Q: What is the starting design, and how does it sit on its target? These are the sequences.

Target, a bacterial barstar (barnase inhibitor) domain-containing protein: MRTIVVDCDTVQTEADFWSAYVTAAEPEGAAYFGRNLDAFWDGLNGGPGWPGECELKLVNTQSLHPLRDGQFVQALRDIASRSTFVKVTLE

Starting binder, a nanobody: QLQLVETGGGLVKPGGSLRLSCVVSGFIVGLPVMAWVRQAPGKELEWVSSIRGFEGNIYYEDSVKGRFTISTDNAKNTLYLQMSSLKPEDTAVYYCARAYGIGDGYYPVHWGQGTQVTVSS

A: Every structure and binding outcome here comes from prediction, and none from measurement. Numbering runs sequentially along each chain, without an antibody scheme.

The binder's three loops gather around a target helix carrying Leu37, Asp38, Trp41 and Asp42. In CDR1, Leu31 rests on target Trp41 and Arg82, and Val33 on Asp38. In CDR2, Arg52 also meets target Asp38, Phe54 lies against Leu37, Trp41, Ile79 and Arg82, and Glu55 forms a salt bridge with Arg68. In CDR3, Tyr100 and Gly101 meet target Asp42, Gly103 meets Tyr32, and Tyr106 meets Asp38. Each mutant is compared with the template, the best design so far.

Q: What does Tyr106→Arg do in the binder's CDR3?

A: It is predicted to diminish binding sharply. Tyr106 lies against target Asp38 and hydrogen-bonds to it, whereas the mutant cannot be placed reliably on the target. An opposite charge alone seems insufficient to replace the ring and its hydroxyl.

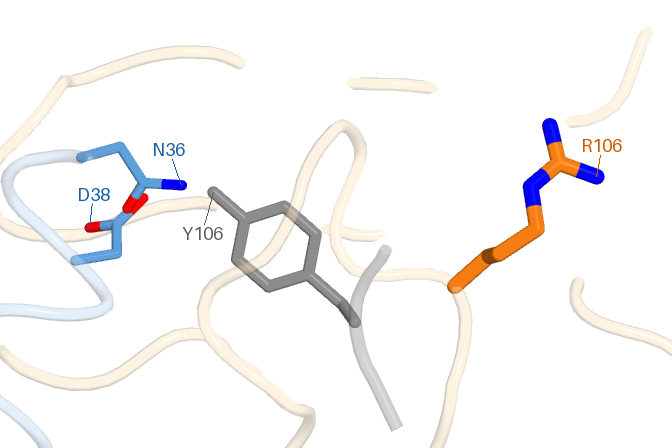
Tyr106→Arg, laid onto the template's pose near target Asn36 and Asp38, with the old side chain gray, the new one orange and target residues blue. Dashes in these pictures mark polar contacts in a single prediction; only those that persist from model to model count as bonds in the text.

Q: What about Phe54→Leu in CDR2?

A: Predicted affinity is much lower. Phe54 covers the hydrophobic patch of target Leu37, Trp41 and Ile79, and with leucine no dependable binding arrangement emerges. The smaller side chain may cover that patch poorly.

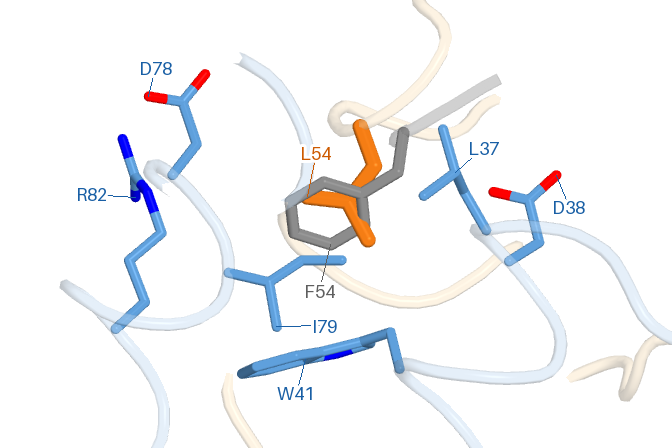
Phe54→Leu beside target Leu37, Trp41, Ile79 and Arg82.

Q: And Gly103→Arg in CDR3?

A: The modelled interaction gets stronger, and this mutant becomes the template. Arginine keeps glycine's backbone hydrogen bond with target Tyr32, while also lying against that residue and hydrogen-bonding to the backbone of target Ala31. Its long side chain probably uses surface that glycine cannot reach.

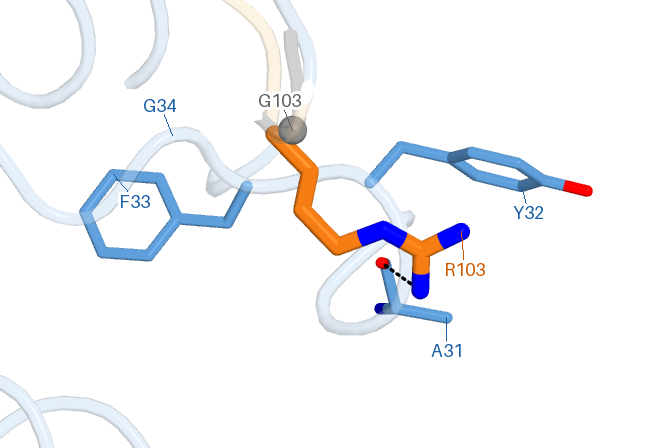
Gly103→Arg with target Ala31, Tyr32, Phe33 and Gly34.

Q: How does Phe54→His fare?

A: Predicted affinity is lower. Histidine still touches target Leu37, Trp41 and Ile79 and adds contact with Asp38, but binder Tyr106 loses both its hydrogen bond and its packing with Asp38. A smaller, more polar ring likely suits the hydrophobic patch less well.

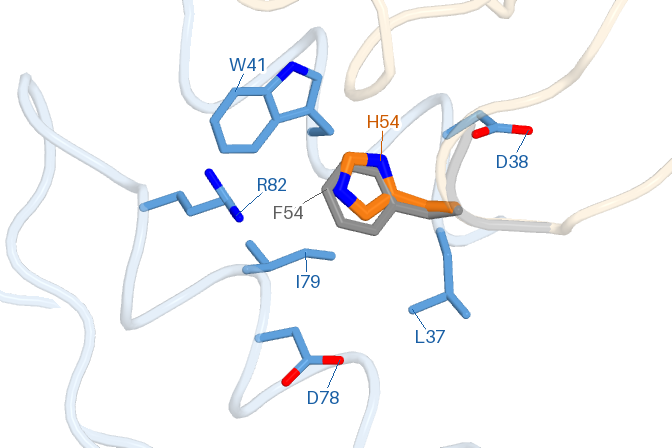
Phe54→His near target Leu37, Asp38, Trp41 and Ile79.

Q: What happens with Arg52→Ser in CDR2?

A: This change is predicted to boost binding greatly, and it joins Arg103 in the template. Arg52, which has a salt bridge with target Asp38 in the preceding template, gives way to a serine that hydrogen-bonds to the same residue. Binder Tyr106 stops packing against Asp38. A short hydrogen-bond donor may fit this crowded spot better than a long, flexible side chain, even one of complementary charge.

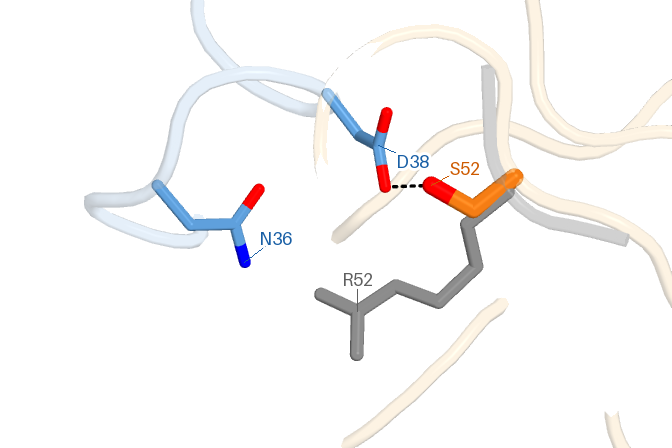
Arg52→Ser beside target Asn36 and Asp38.

Q: What is the effect of Tyr100→Asn in CDR3?

A: The modelled interaction gets weaker. Tyrosine spans target Asp42, Gly47 and Pro48, while asparagine reaches only Asp42. Aromatic rings often stack well on proline, so losing the reach to that loop plausibly explains the decline.

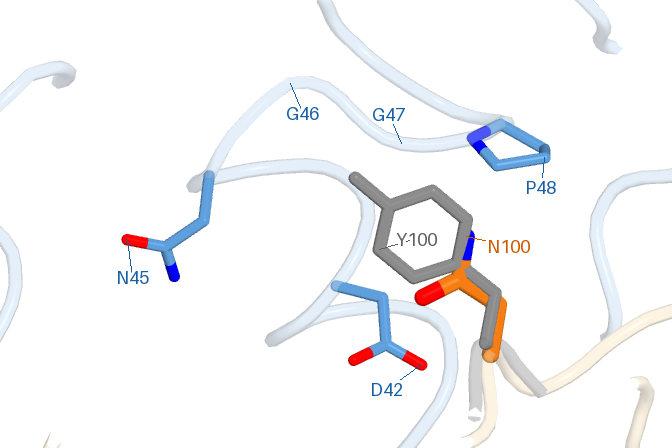
Tyr100→Asn with target Asp42, Gly47 and Pro48.

Q: And Phe54→Ile?

A: Predicted affinity is far lower. Isoleucine retains the contacts with target Leu37, Trp41 and Ile79 and the backbone hydrogen bond to Asp38, and it also presses against Asp38. The contacts alone do not explain the loss, though a branched side chain may fit less closely than a flat ring.

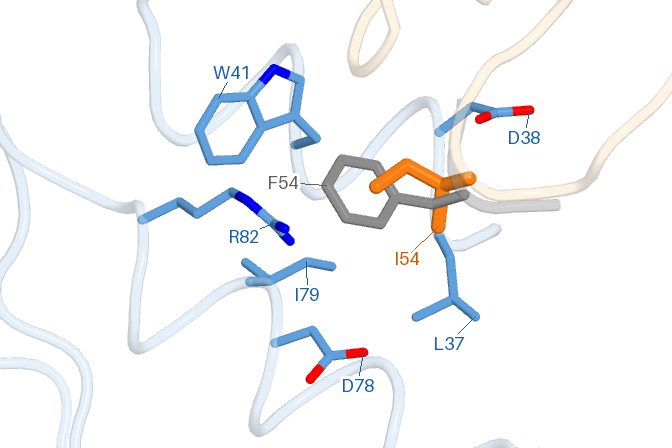
Phe54→Ile among target Leu37, Asp38, Trp41 and Ile79.

Q: In CDR1, what does Val33→Trp do?

A: The modelled interaction gets much weaker. Valine sits against target Asp38, but the tryptophan mutant has no trustworthy placement. Its large double ring is probably hard to accommodate where several binder residues converge.

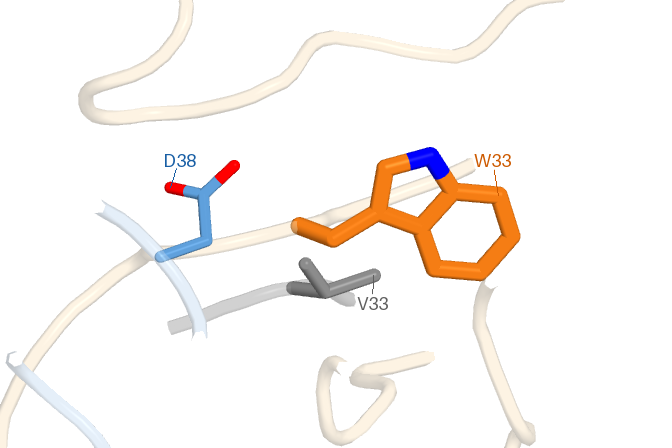
Val33→Trp near target Asp38.

Q: How about Gly53→Asn in CDR2?

A: It is predicted to diminish binding severely. Either residue only grazes target Asp38, yet in the mutant, binder Leu31 loses its hold on target Trp41 and Arg82. The effect appears indirect: adding a side chain here may disturb the neighboring CDR1 loop.

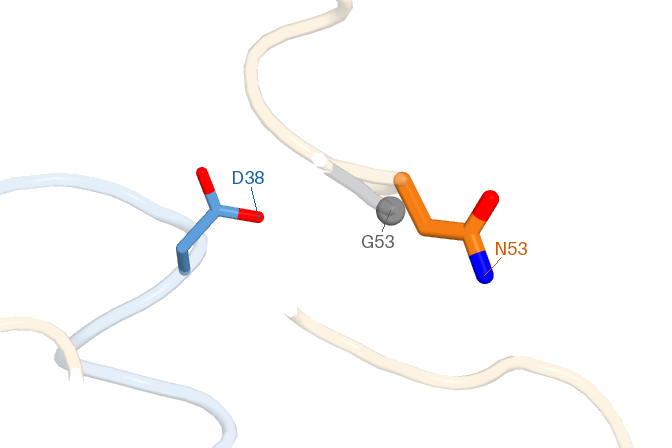
Gly53→Asn beside target Asp38.

Q: What follows from Phe54→Asp?

A: Predicted affinity falls steeply. Phenylalanine's packing on target Leu37, Trp41 and Ile79 gives way to a complex too uncertain to interpret. A negative charge is likely a poor match for a hydrophobic patch next to the target's acidic Asp38.

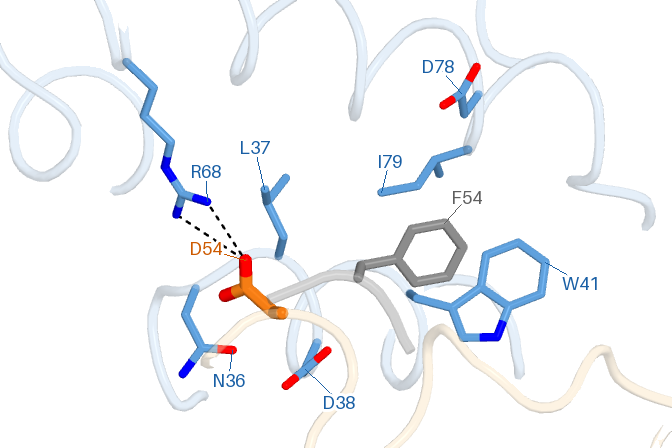
Phe54→Asp with target Leu37, Asp38, Trp41 and Ile79.

Q: And from Val33→Tyr?

A: The modelled interaction gets weaker. Tyrosine only brushes target Asp38, where valine sits against it. Binder Gly53 gains a backbone hydrogen bond to Asp38 and Tyr106 regains packing there, but Leu31 comes away from target Trp41 and Arg82. Together with the tryptophan mutant, this suggests that bulk at position 33 unseats CDR1.

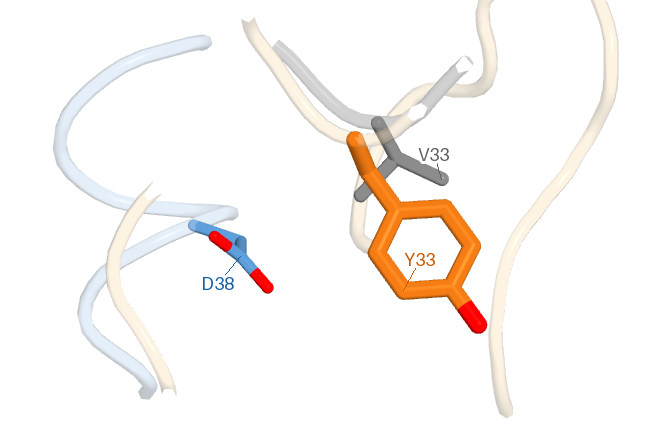
Val33→Tyr next to target Asp38.

Q: What does Phe54→Leu do now that the template has Ser52 and Arg103?

A: Predicted affinity is again much lower. Leucine reaches target Leu37, Trp41 and Ile79, but the backbone hydrogen bond to Asp38 disappears. Binder Tyr106 gains packing on Asp38, apparently without making up the difference.

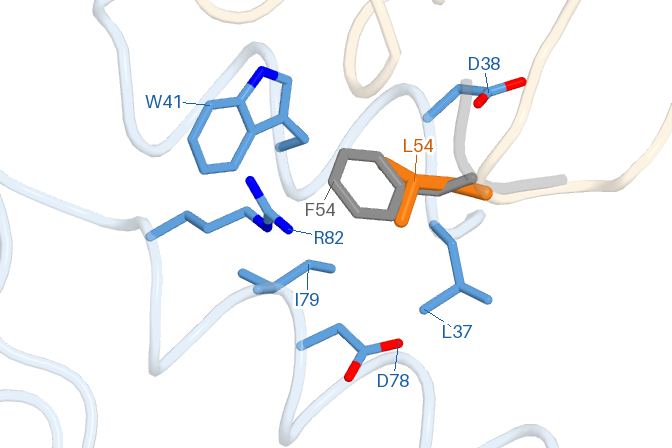
Phe54→Leu near target Leu37, Asp38, Trp41 and Ile79.

Q: How does Leu31→Arg in CDR1 turn out?

A: It is predicted to diminish binding greatly. Like leucine, arginine lies against target Trp41 and Arg82, but it brings a positive charge close to that of Arg82. Repulsion is the likely cost.

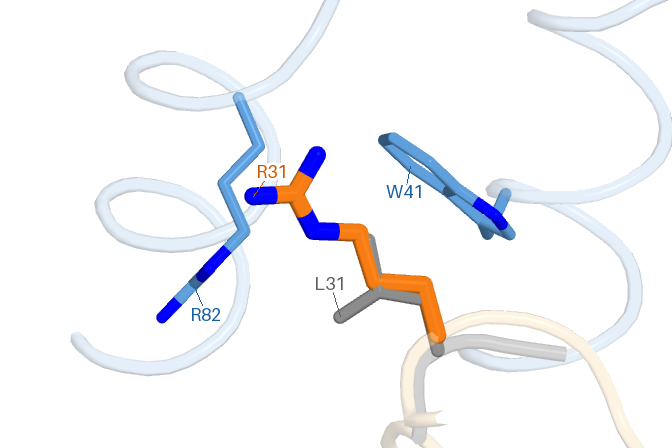
Leu31→Arg beside target Trp41 and Arg82.

Q: What about Gly101→Ser in CDR3?

A: The modelled interaction gets much stronger, and Ser101 is carried into the template. The backbone hydrogen bond to target Asp42 remains, while serine adds packing against Asp38 and Ala39 and a hydrogen bond to Asn36. It seems to fill a small space that glycine leaves empty.

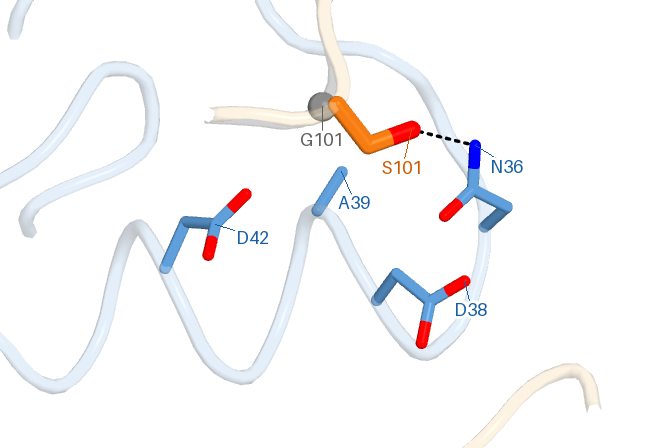
Gly101→Ser with target Asn36, Asp38, Ala39 and Asp42.

Q: And Tyr100→His?

A: Predicted affinity is about the same, so the template keeps tyrosine. Histidine loses contact with target Gly47 but holds on to Asp42 and Pro48. Set beside the asparagine mutant, this suggests that a ring reaching Pro48 is what counts.

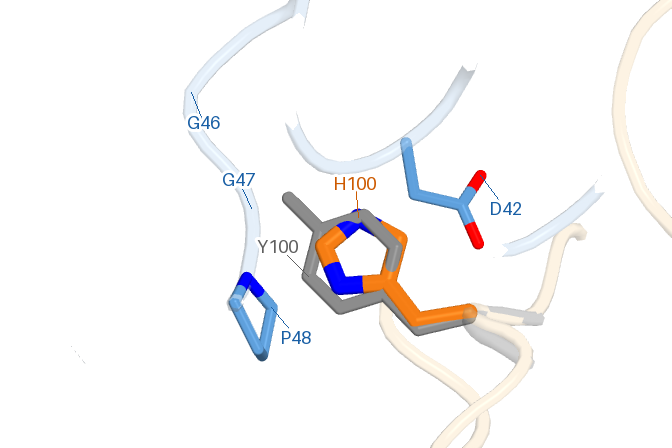
Tyr100→His near target Asp42, Gly47 and Pro48.

Q: With Ser101 in place, what does Phe54→Leu do?

A: The modelled interaction gets weaker, by less than on the earlier templates. Leucine keeps the contacts with target Leu37, Trp41 and Ile79 and the backbone hydrogen bond to Asp38, and adds packing on Asp38. No lost contact accounts for the result, so the shape of the ring may matter.

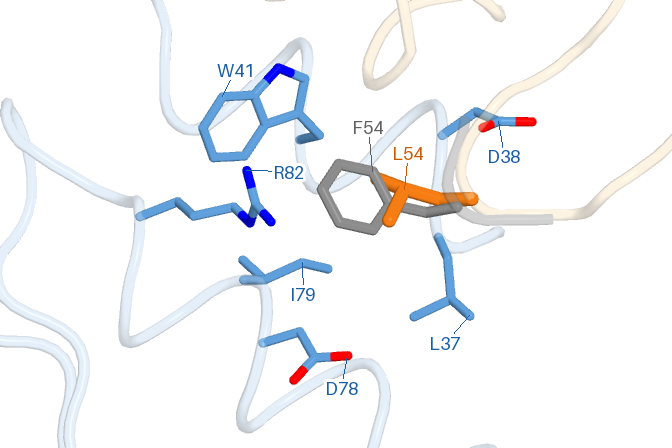
Phe54→Leu alongside target Leu37, Asp38, Trp41 and Ile79.

Q: What happens with Ser101→Ala?

A: Predicted binding is essentially unchanged, and serine stays. Alanine gives up the hydrogen bond to target Asn36 but preserves the packing on Asp38 and Ala39 and the backbone bond to Asp42. Serine's advantage over glycine therefore probably comes from filling space or steadying the backbone, more than from its hydroxyl.

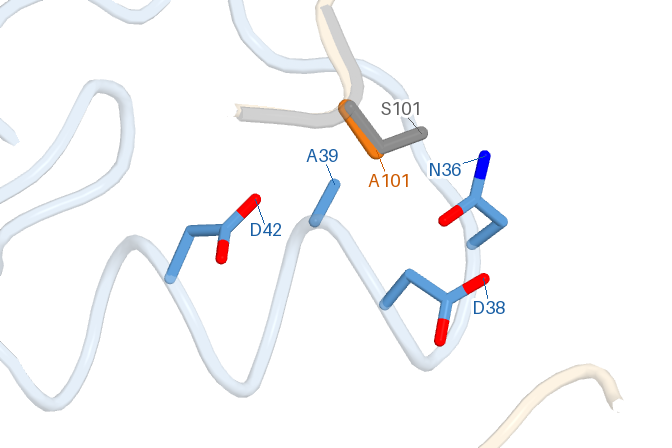
Ser101→Ala beside target Asn36, Asp38, Ala39 and Asp42.

Q: How does Glu55→Tyr in CDR2 fare?

A: Predicted affinity is far lower. Tyrosine still touches target Asn36, Leu37 and Asp38 and hydrogen-bonds to the Leu37 backbone. However, the salt bridge with target Arg68 becomes simple packing, and this position's backbone bond to Asp38 is lost. Binder Gly53 and Phe54 gain contacts with Asp38, which seem unable to compensate.

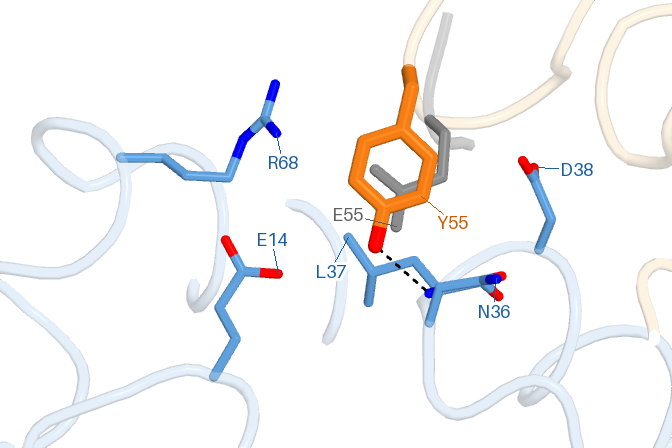
Glu55→Tyr with target Asn36, Leu37, Asp38 and Arg68.

Q: And Ile102→Leu in CDR3?

A: The modelled interaction holds about level, and the template keeps isoleucine. Isoleucine only skims target Tyr32, Gly34 and Pro48, while leucine settles against Pro48 with no evident benefit.

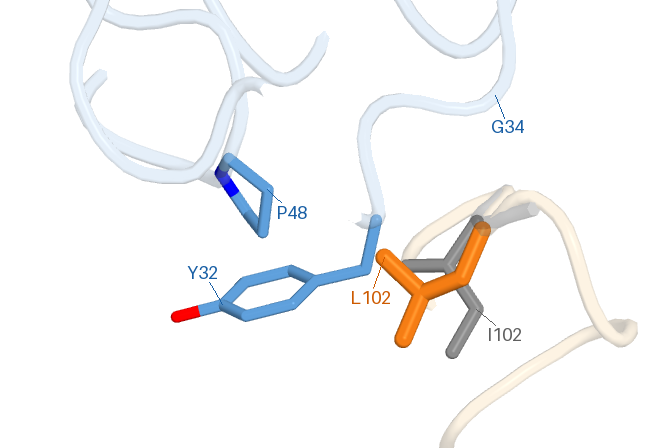
Ile102→Leu near target Tyr32, Gly34 and Pro48.

Q: Which design comes out best overall?

A: It is the one combining Arg52→Ser, Gly101→Ser and Gly103→Arg. Its predicted affinity is far higher than the starting design's, and its interface is modelled with confidence.

Its sequence is: QLQLVETGGGLVKPGGSLRLSCVVSGFIVGLPVMAWVRQAPGKELEWVSSISGFEGNIYYEDSVKGRFTISTDNAKNTLYLQMSSLKPEDTAVYYCARAYSIRDGYYPVHWGQGTQVTVSS

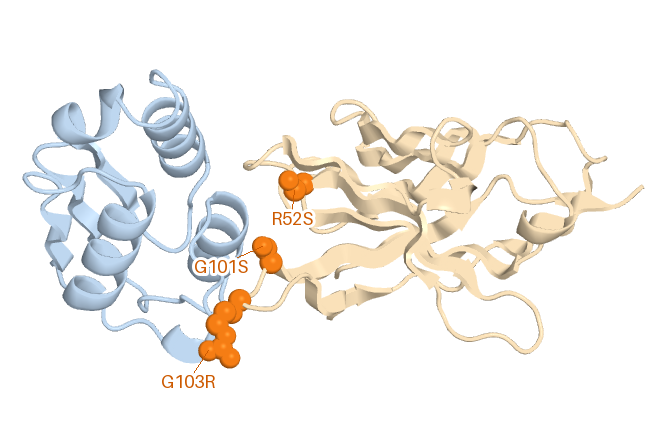
The whole final complex, with the target pale blue, the binder pale orange and the side chains that differ from the start as orange spheres.

Q: What does this target want from a binder?

A: The predictions favor compact side chains around target Asp38: valine at binder position 33, serine at 52, glycine at 53, and serine or alanine at 101. Arginine at 52 or 106 does worse than serine or tyrosine, respectively, despite the nearby negative charge.

On the target's hydrophobic patch of Leu37, Trp41 and Ile79, they favor Phe54 over every replacement tried. Flanking it, the binder's uncharged Leu31 suits target Trp41 and Arg82, and its acidic Glu55 pairs with target Arg68. In CDR3, they favor a ring at 100, tyrosine or histidine, that reaches target Pro48, and arginine at 103 against target Ala31 and Tyr32. Position 102 accepts isoleucine or leucine.

By these predictions, the things to avoid in the binder are added bulk at 33 or 53, a positive charge at 31, an aliphatic, polar or charged replacement for Phe54, and giving up the salt bridge at 55.